# A nanobody against a TusA family sulfurtransferase

The starting design is a nanobody that sits across a helix and neighboring strands of its target, a TusA family sulfurtransferase from Micrococcales. All structures and binding effects described here are computed, not measured.

Target: MSAETPAGTEPSATGERVLLDNRRIPCAVGLIKAARTIADLESGTVLEIWSRDRFAPMEIPIWAERDGHLATALGRRGRWPTGYYVFEVVKDALPG

Starting nanobody: EVQLVESGGGLVQAGGSLRLSCVASGIGADLYAMAWYRQPPGNERDWVATIVRGRTNYADSVKGRFTVSRDNAKNTLYLQMNSLEPEDTATYYCWDYYNKIWGQGTLVTVSS

Structure prediction before any mutation:
Amino acid sequence: MSAETPAGTEPSATGERVLLDNRRIPCAVGLIKAARTIADLESGTVLEIWSRDRFAPMEIPIWAERDGHLATALGRRGRWPTGYYVFEVVKDALPG
Amino acid sequence: EVQLVESGGGLVQAGGSLRLSCVASGIGADLYAMAWYRQPPGNERDWVATIVRGRTNYADSVKGRFTVSRDNAKNTLYLQMNSLEPEDTATYYCWDYYNKIWGQGTLVTVSS
């Protein structure tokens, strides 16, 4: 995986990584859970989010930006109908 | 009132390139939070790329080959598709997040 990391990637050097598995819930409920989860994390922690909602690639970055977090879409694991999207949201890491 | 019209699809050989356009019109059309989706034959519409305030994200299957951009003066969203593969065959749709509007789609067929 390291050889395929996009240029300019800034992985969390703290190493803390928390998984939020939202594959079985609608995106609206999933965002509420994401906001609650990330509120309890230290700045710089990576929240990894899994979602089957095809609109998550829009909704997660928009939510993260509003709250000052940096969201990166890592792509989809698996194929339809069991595939899901993976996001990394780094707390308080949005530039600006 | 907002409308999106995609164009630029067609038949192309594997390894080739196409540029898709999505022209937005109507009151409130501003391209602020836009995405490209695609629907392969017999499958669900799936996410390809997103641009929100200039920040872009790409599905893993197209990263490095596809580039989303926009021209605000022309109110047009673009998808540059390079190194096309038969698996890229699909109807491509643009999506406006805030207005919740799809375009009608443009068909891309990639032959081997």

Residues are numbered sequentially along each chain, not by an antibody scheme. The binder's Ala35, Thr50, Trp95 and Tyr97 gather around the target's helical Met58, while framework aromatics cover the target's Phe55. Binder CDR2 reaches from the target's Ile62 and Glu65 to its strand residue Ala73.

## Around Met58 and the adjoining strand

What happens with phenylalanine in place of the binder's Thr50 and methionine in place of Trp95? The pair is predicted to destabilize the complex severely. Both original residues touch the target's Met58, and Trp95 also covers its Phe55. The mutant has no reliable pose, and neither mutation can be singled out.

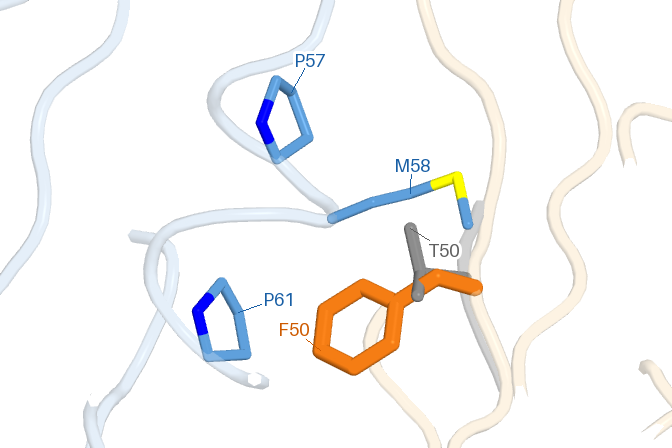
Phenylalanine at 50 near Pro57, Met58 and Pro61, with the old side chain gray, the new orange and target residues blue. Dashes in these pictures mark polar contacts in a single prediction; some don't hold up in repeat predictions, and the text doesn't count them.

How about leucine in place of Asn57, in CDR2? This is predicted to stabilize the complex and becomes the running best. Asparagine hydrogen-bonds to the backbone of the target's Ala73. Leucine instead nestles against the target's Pro61, Thr72, Ala73 and Phe87, suggesting that this patch prefers nonpolar cover. The binder's Thr50 also gains a hydrogen bond to the target's Pro57 backbone.

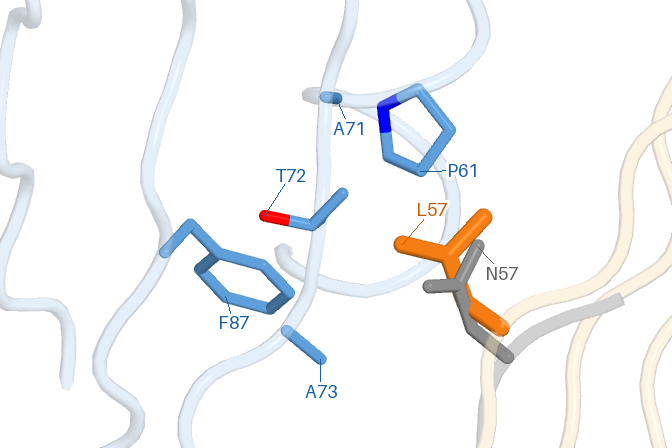
Leucine at 57 with target Pro61, Ala71, Thr72, Ala73 and Phe87.

## CDR3 and CDR1 along the helix

What does phenylalanine in place of Tyr97, in CDR3, do? The prediction is a large destabilization. Tyrosine lies against the target's Met58, Glu59 and Ile62 and now hydrogen-bonds to Glu59. Without its hydroxyl no dependable pose emerges, so a polar group may matter beside that carboxylate.

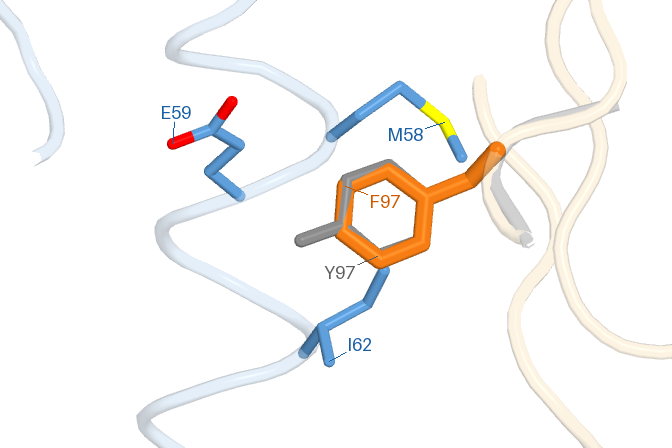
Phenylalanine at 97 with target Met58, Glu59 and Ile62.

And leucine in place of Trp95, together with tryptophan in place of Tyr97? The pair is predicted to stabilize the complex and is carried forward. Leu95 keeps the target's Phe55 but releases Met58, while Trp97 spans Phe55, Met58, Glu59 and Ile62. The binder's Arg55 gains a salt bridge to the target's Glu65. The smaller residue may make room for the larger, though their effects are not separated.

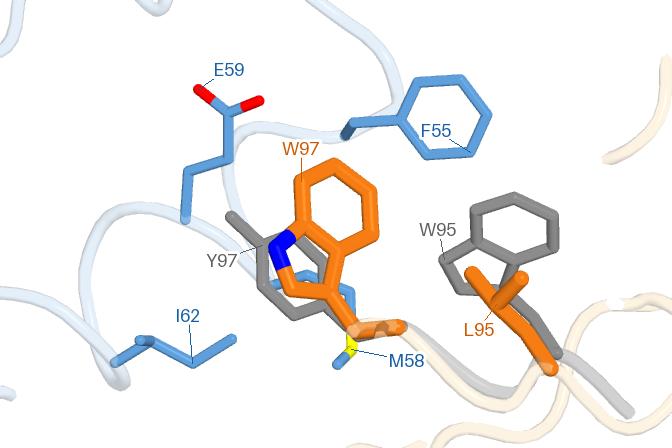
Leucine at 95 and tryptophan at 97 with target Phe55, Met58, Glu59 and Ile62.

What comes of asparagine in place of Asp30, in CDR1? Predicted stability is essentially unchanged, and the running best stays. Neither side chain holds a contact with the target. The binder's Arg55 loses its new salt bridge, apparently at little cost.

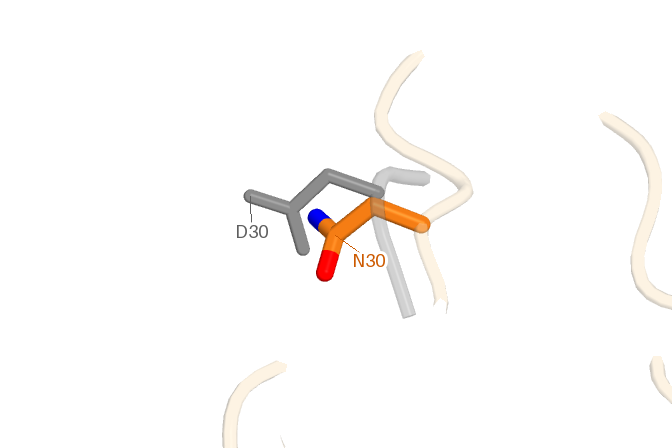
Asparagine at 30, with no target residue close enough to draw.

Where does aspartate in place of Tyr32 lead? It too leaves predicted stability about level and is not kept. Tyrosine only grazes the target's Glu65, and aspartate makes no lasting contact. The binder's Val52 and Arg53 lose interactions with Glu65, and the contacts do not explain why that costs so little.

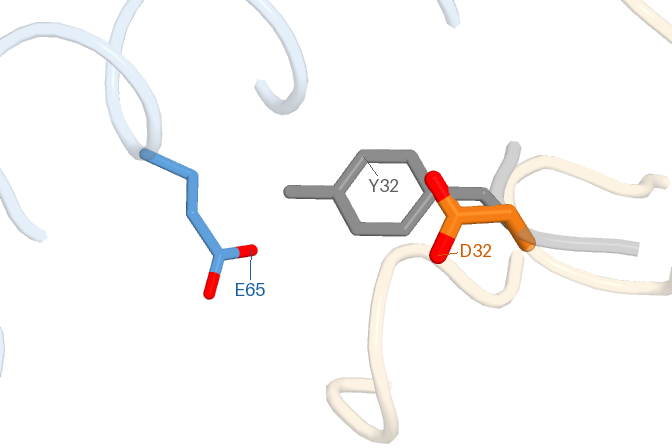
Aspartate at 32 with target Glu65.

What about tryptophan in place of Ala35? It is predicted to destabilize the complex greatly. Alanine's methyl group rests directly on the target's Met58, probably leaving no space for an indole. The mutant cannot be placed with confidence.

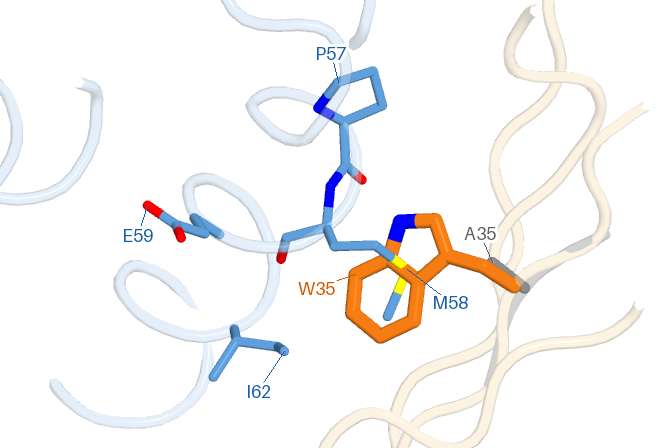
Tryptophan at 35, laid onto the earlier pose, with target Pro57, Met58, Glu59 and Ile62.

How does valine in place of Leu95 fare? Stability is predicted to hold about steady, so leucine stays. Valine touches the target's Met58 instead of Phe55. The binder's Trp97 gains a hydrogen bond to the target's Glu59, while its Asp46 loses one to the target's Tyr85. Such trades may roughly cancel.

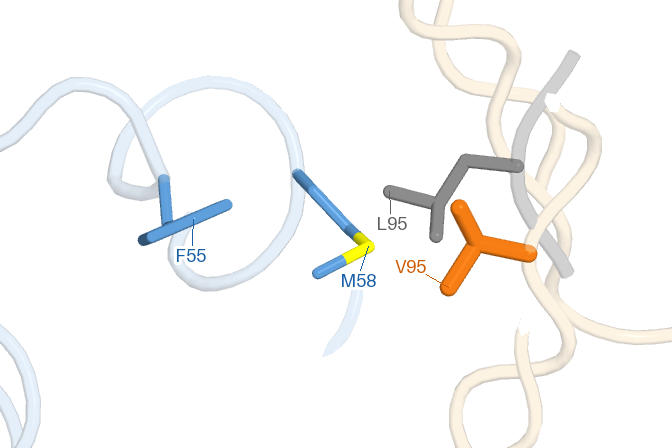
Valine at 95 with target Phe55 and Met58.

What follows from tyrosine in place of Met34 and arginine in place of Trp97? Together they are predicted to destabilize the complex sharply. Methionine only brushes the target's Met58, and tyrosine makes no steady contact. Arginine keeps just Ile62 of tryptophan's partners and forms no salt bridge with nearby Glu59. Lost aromatic cover is a plausible cause, but Tyr34 could also disturb the nanobody's core.

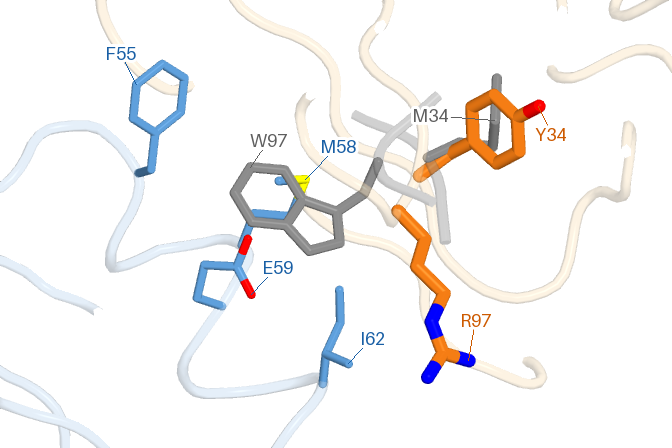
Tyrosine at 34 and arginine at 97 with target Phe55, Met58, Glu59 and Ile62.

## CDR2 between helix and strand

Suppose we put alanine in place of Val52 and histidine in place of Arg55? The complex is predicted to be far less stable. Valine contacts the target's Ile62 and Glu65, whereas alanine scarcely reaches Ile62. Histidine touches the target's Glu65 and Leu94 but lacks arginine's salt bridge to Glu65 and contact with Leu70. Either mutation could be responsible.

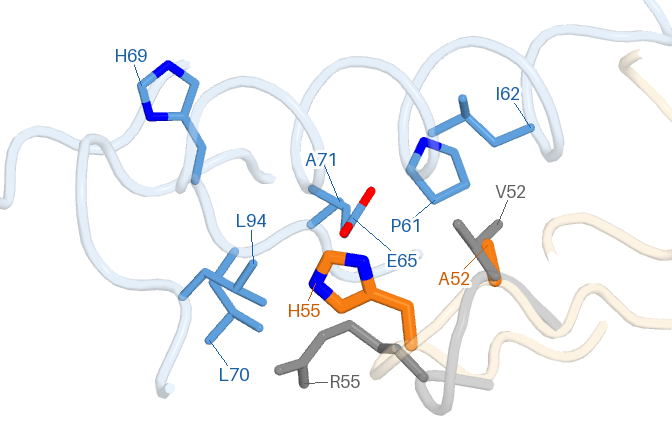
Alanine at 52 and histidine at 55 with target residues including Ile62, Glu65, Leu70 and Leu94.

What is the effect of valine in place of Thr50? It is predicted to destabilize the complex. Valine is similar in shape and touches the target's Pro57 and Met58, but cannot hydrogen-bond to the Pro57 backbone. The binder's Arg55 also loses its salt bridge. Since that bridge has vanished before without penalty, the missing hydroxyl is the likelier cause.

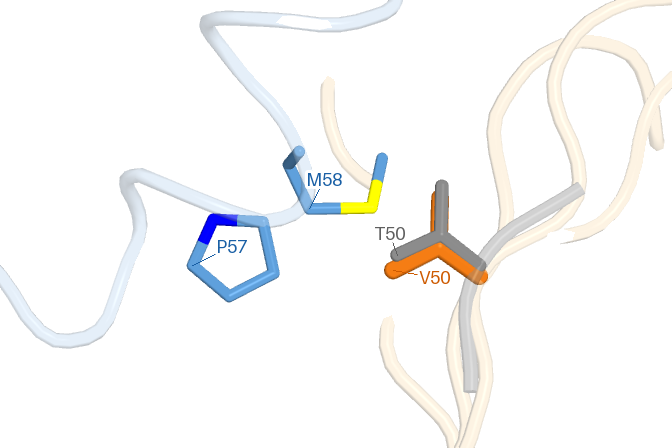
Valine at 50 with target Pro57 and Met58.

And phenylalanine in place of Thr50, this time alone? A severe destabilization is predicted, with no trustworthy pose. The ring removes the same hydroxyl and probably crowds the target's helix at Pro57 and Met58. This mutation may therefore suffice to explain the first mutant's result.

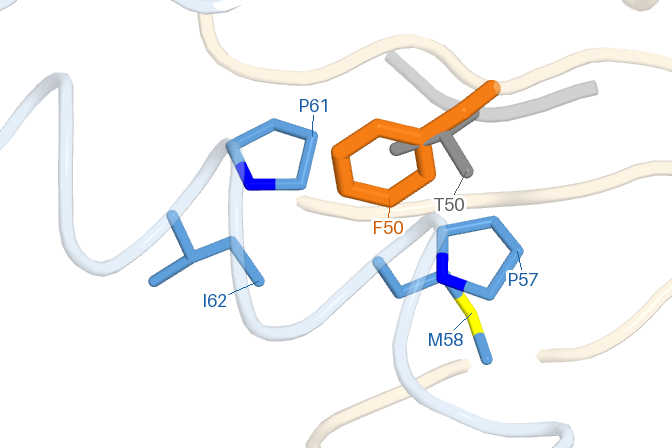
Phenylalanine at 50 with target Pro57, Met58, Pro61 and Ile62.

What does proline in place of Val52 bring? The mutant is predicted to be less stable. Proline keeps the target's Glu65 but loses Ile62. The binder's Arg53 and Arg55 both lose their salt bridges to Glu65, although Arg53 gains a backbone hydrogen bond to it. Proline's rigid ring may reshape the loop.

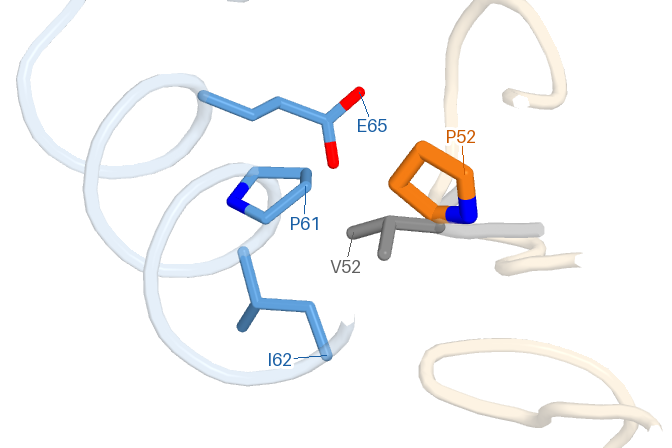
Proline at 52 with target Pro61, Ile62 and Glu65.

How about phenylalanine in place of Leu57? It is predicted to stabilize the complex and takes over as the running best. The ring keeps the target's Pro61 and exchanges Thr72, Ala73 and Phe87 for Ala71. Elsewhere, the binder's Thr50 reaches the target's Ile62, Leu95 meets Met58, and Trp97 hydrogen-bonds to Glu59 while leaving Phe55. The nanobody may be settling more snugly onto the helix.

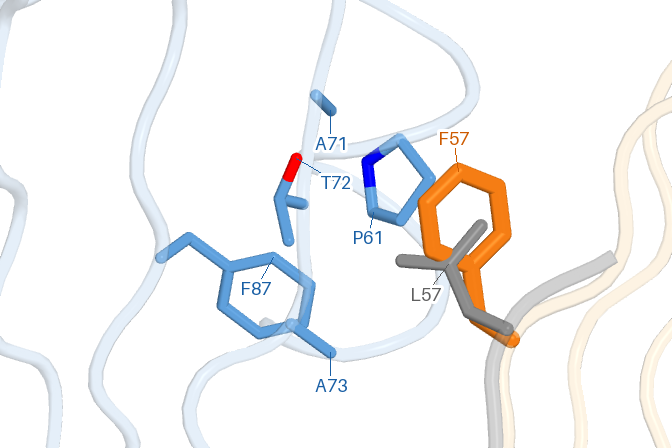
Phenylalanine at 57 with target Pro61, Ala71, Thr72, Ala73 and Phe87.

What happens with leucine in place of Val52? It is predicted to destabilize the complex strongly. Leucine retains the target's Ile62 and Glu65 and adds Pro61, so its own contacts do not explain the result. The binder's Ala33 and Thr50 both lose Ile62, hinting that the longer side chain displaces its neighbors.

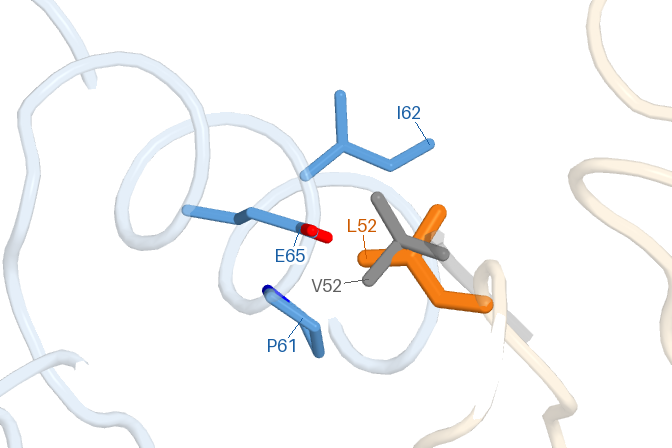
Leucine at 52 with target Pro61, Ile62 and Glu65.

And serine in place of Val52? Here too the predicted destabilization is large. Serine hydrogen-bonds to the target's Glu65 but abandons Ile62, and the binder's Arg53 loses its salt bridge. A polar bond seems a poor substitute for valine's compact, nonpolar fit.

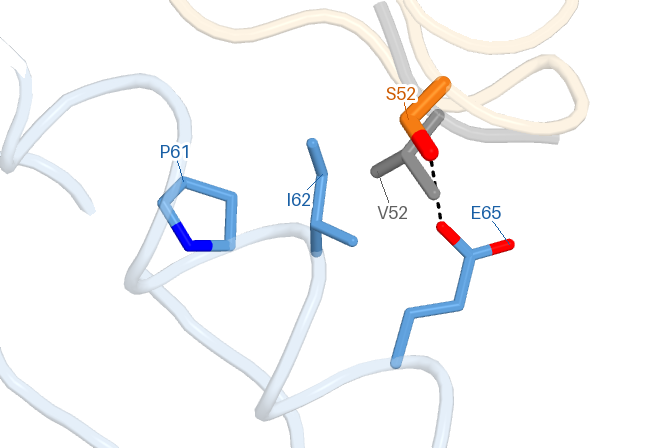
Serine at 52 with target Pro61, Ile62 and Glu65.

## The whole interface

The best design overall carries phenylalanine in place of Asn57, leucine in place of Trp95 and tryptophan in place of Tyr97. Its interface is modelled confidently, and its complex is predicted to be far more stable than the starting one.

Final nanobody: EVQLVESGGGLVQAGGSLRLSCVASGIGADLYAMAWYRQPPGNERDWVATIVRGRTFYADSVKGRFTVSRDNAKNTLYLQMNSLEPEDTATYYCLDWYNKIWGQGTLVTVSS

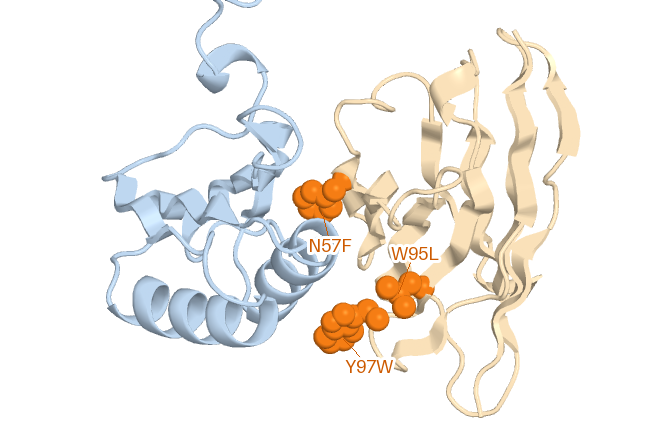
The final complex, target pale blue and binder pale orange, with side chains that differ from the start as orange spheres.

The predictions favor close nonpolar cover of the target's Phe55, Met58, Pro61 and Ile62, bordered by polar contacts. In the binder, that means a small Ala35, a Thr50 whose hydroxyl reaches the target's backbone, and valine at 52. Position 57 favors a hydrophobic side chain, with phenylalanine the best of those tried. Position 97 favors a large aromatic able to donate a hydrogen bond, with leucine or valine nearby at 95.

Around this core, the binder's Tyr37 and Trp102 cover the target's Phe55, its Arg53 and Arg55 pair with the target's Glu65, and its Lys100 pairs with the target's Glu59. Binder positions 30 and 32 appear to contribute little. The predictions argue against bulky rings at 35 or 50, removing the polar group at 50 or 97, and making 52 longer, polar or more rigid.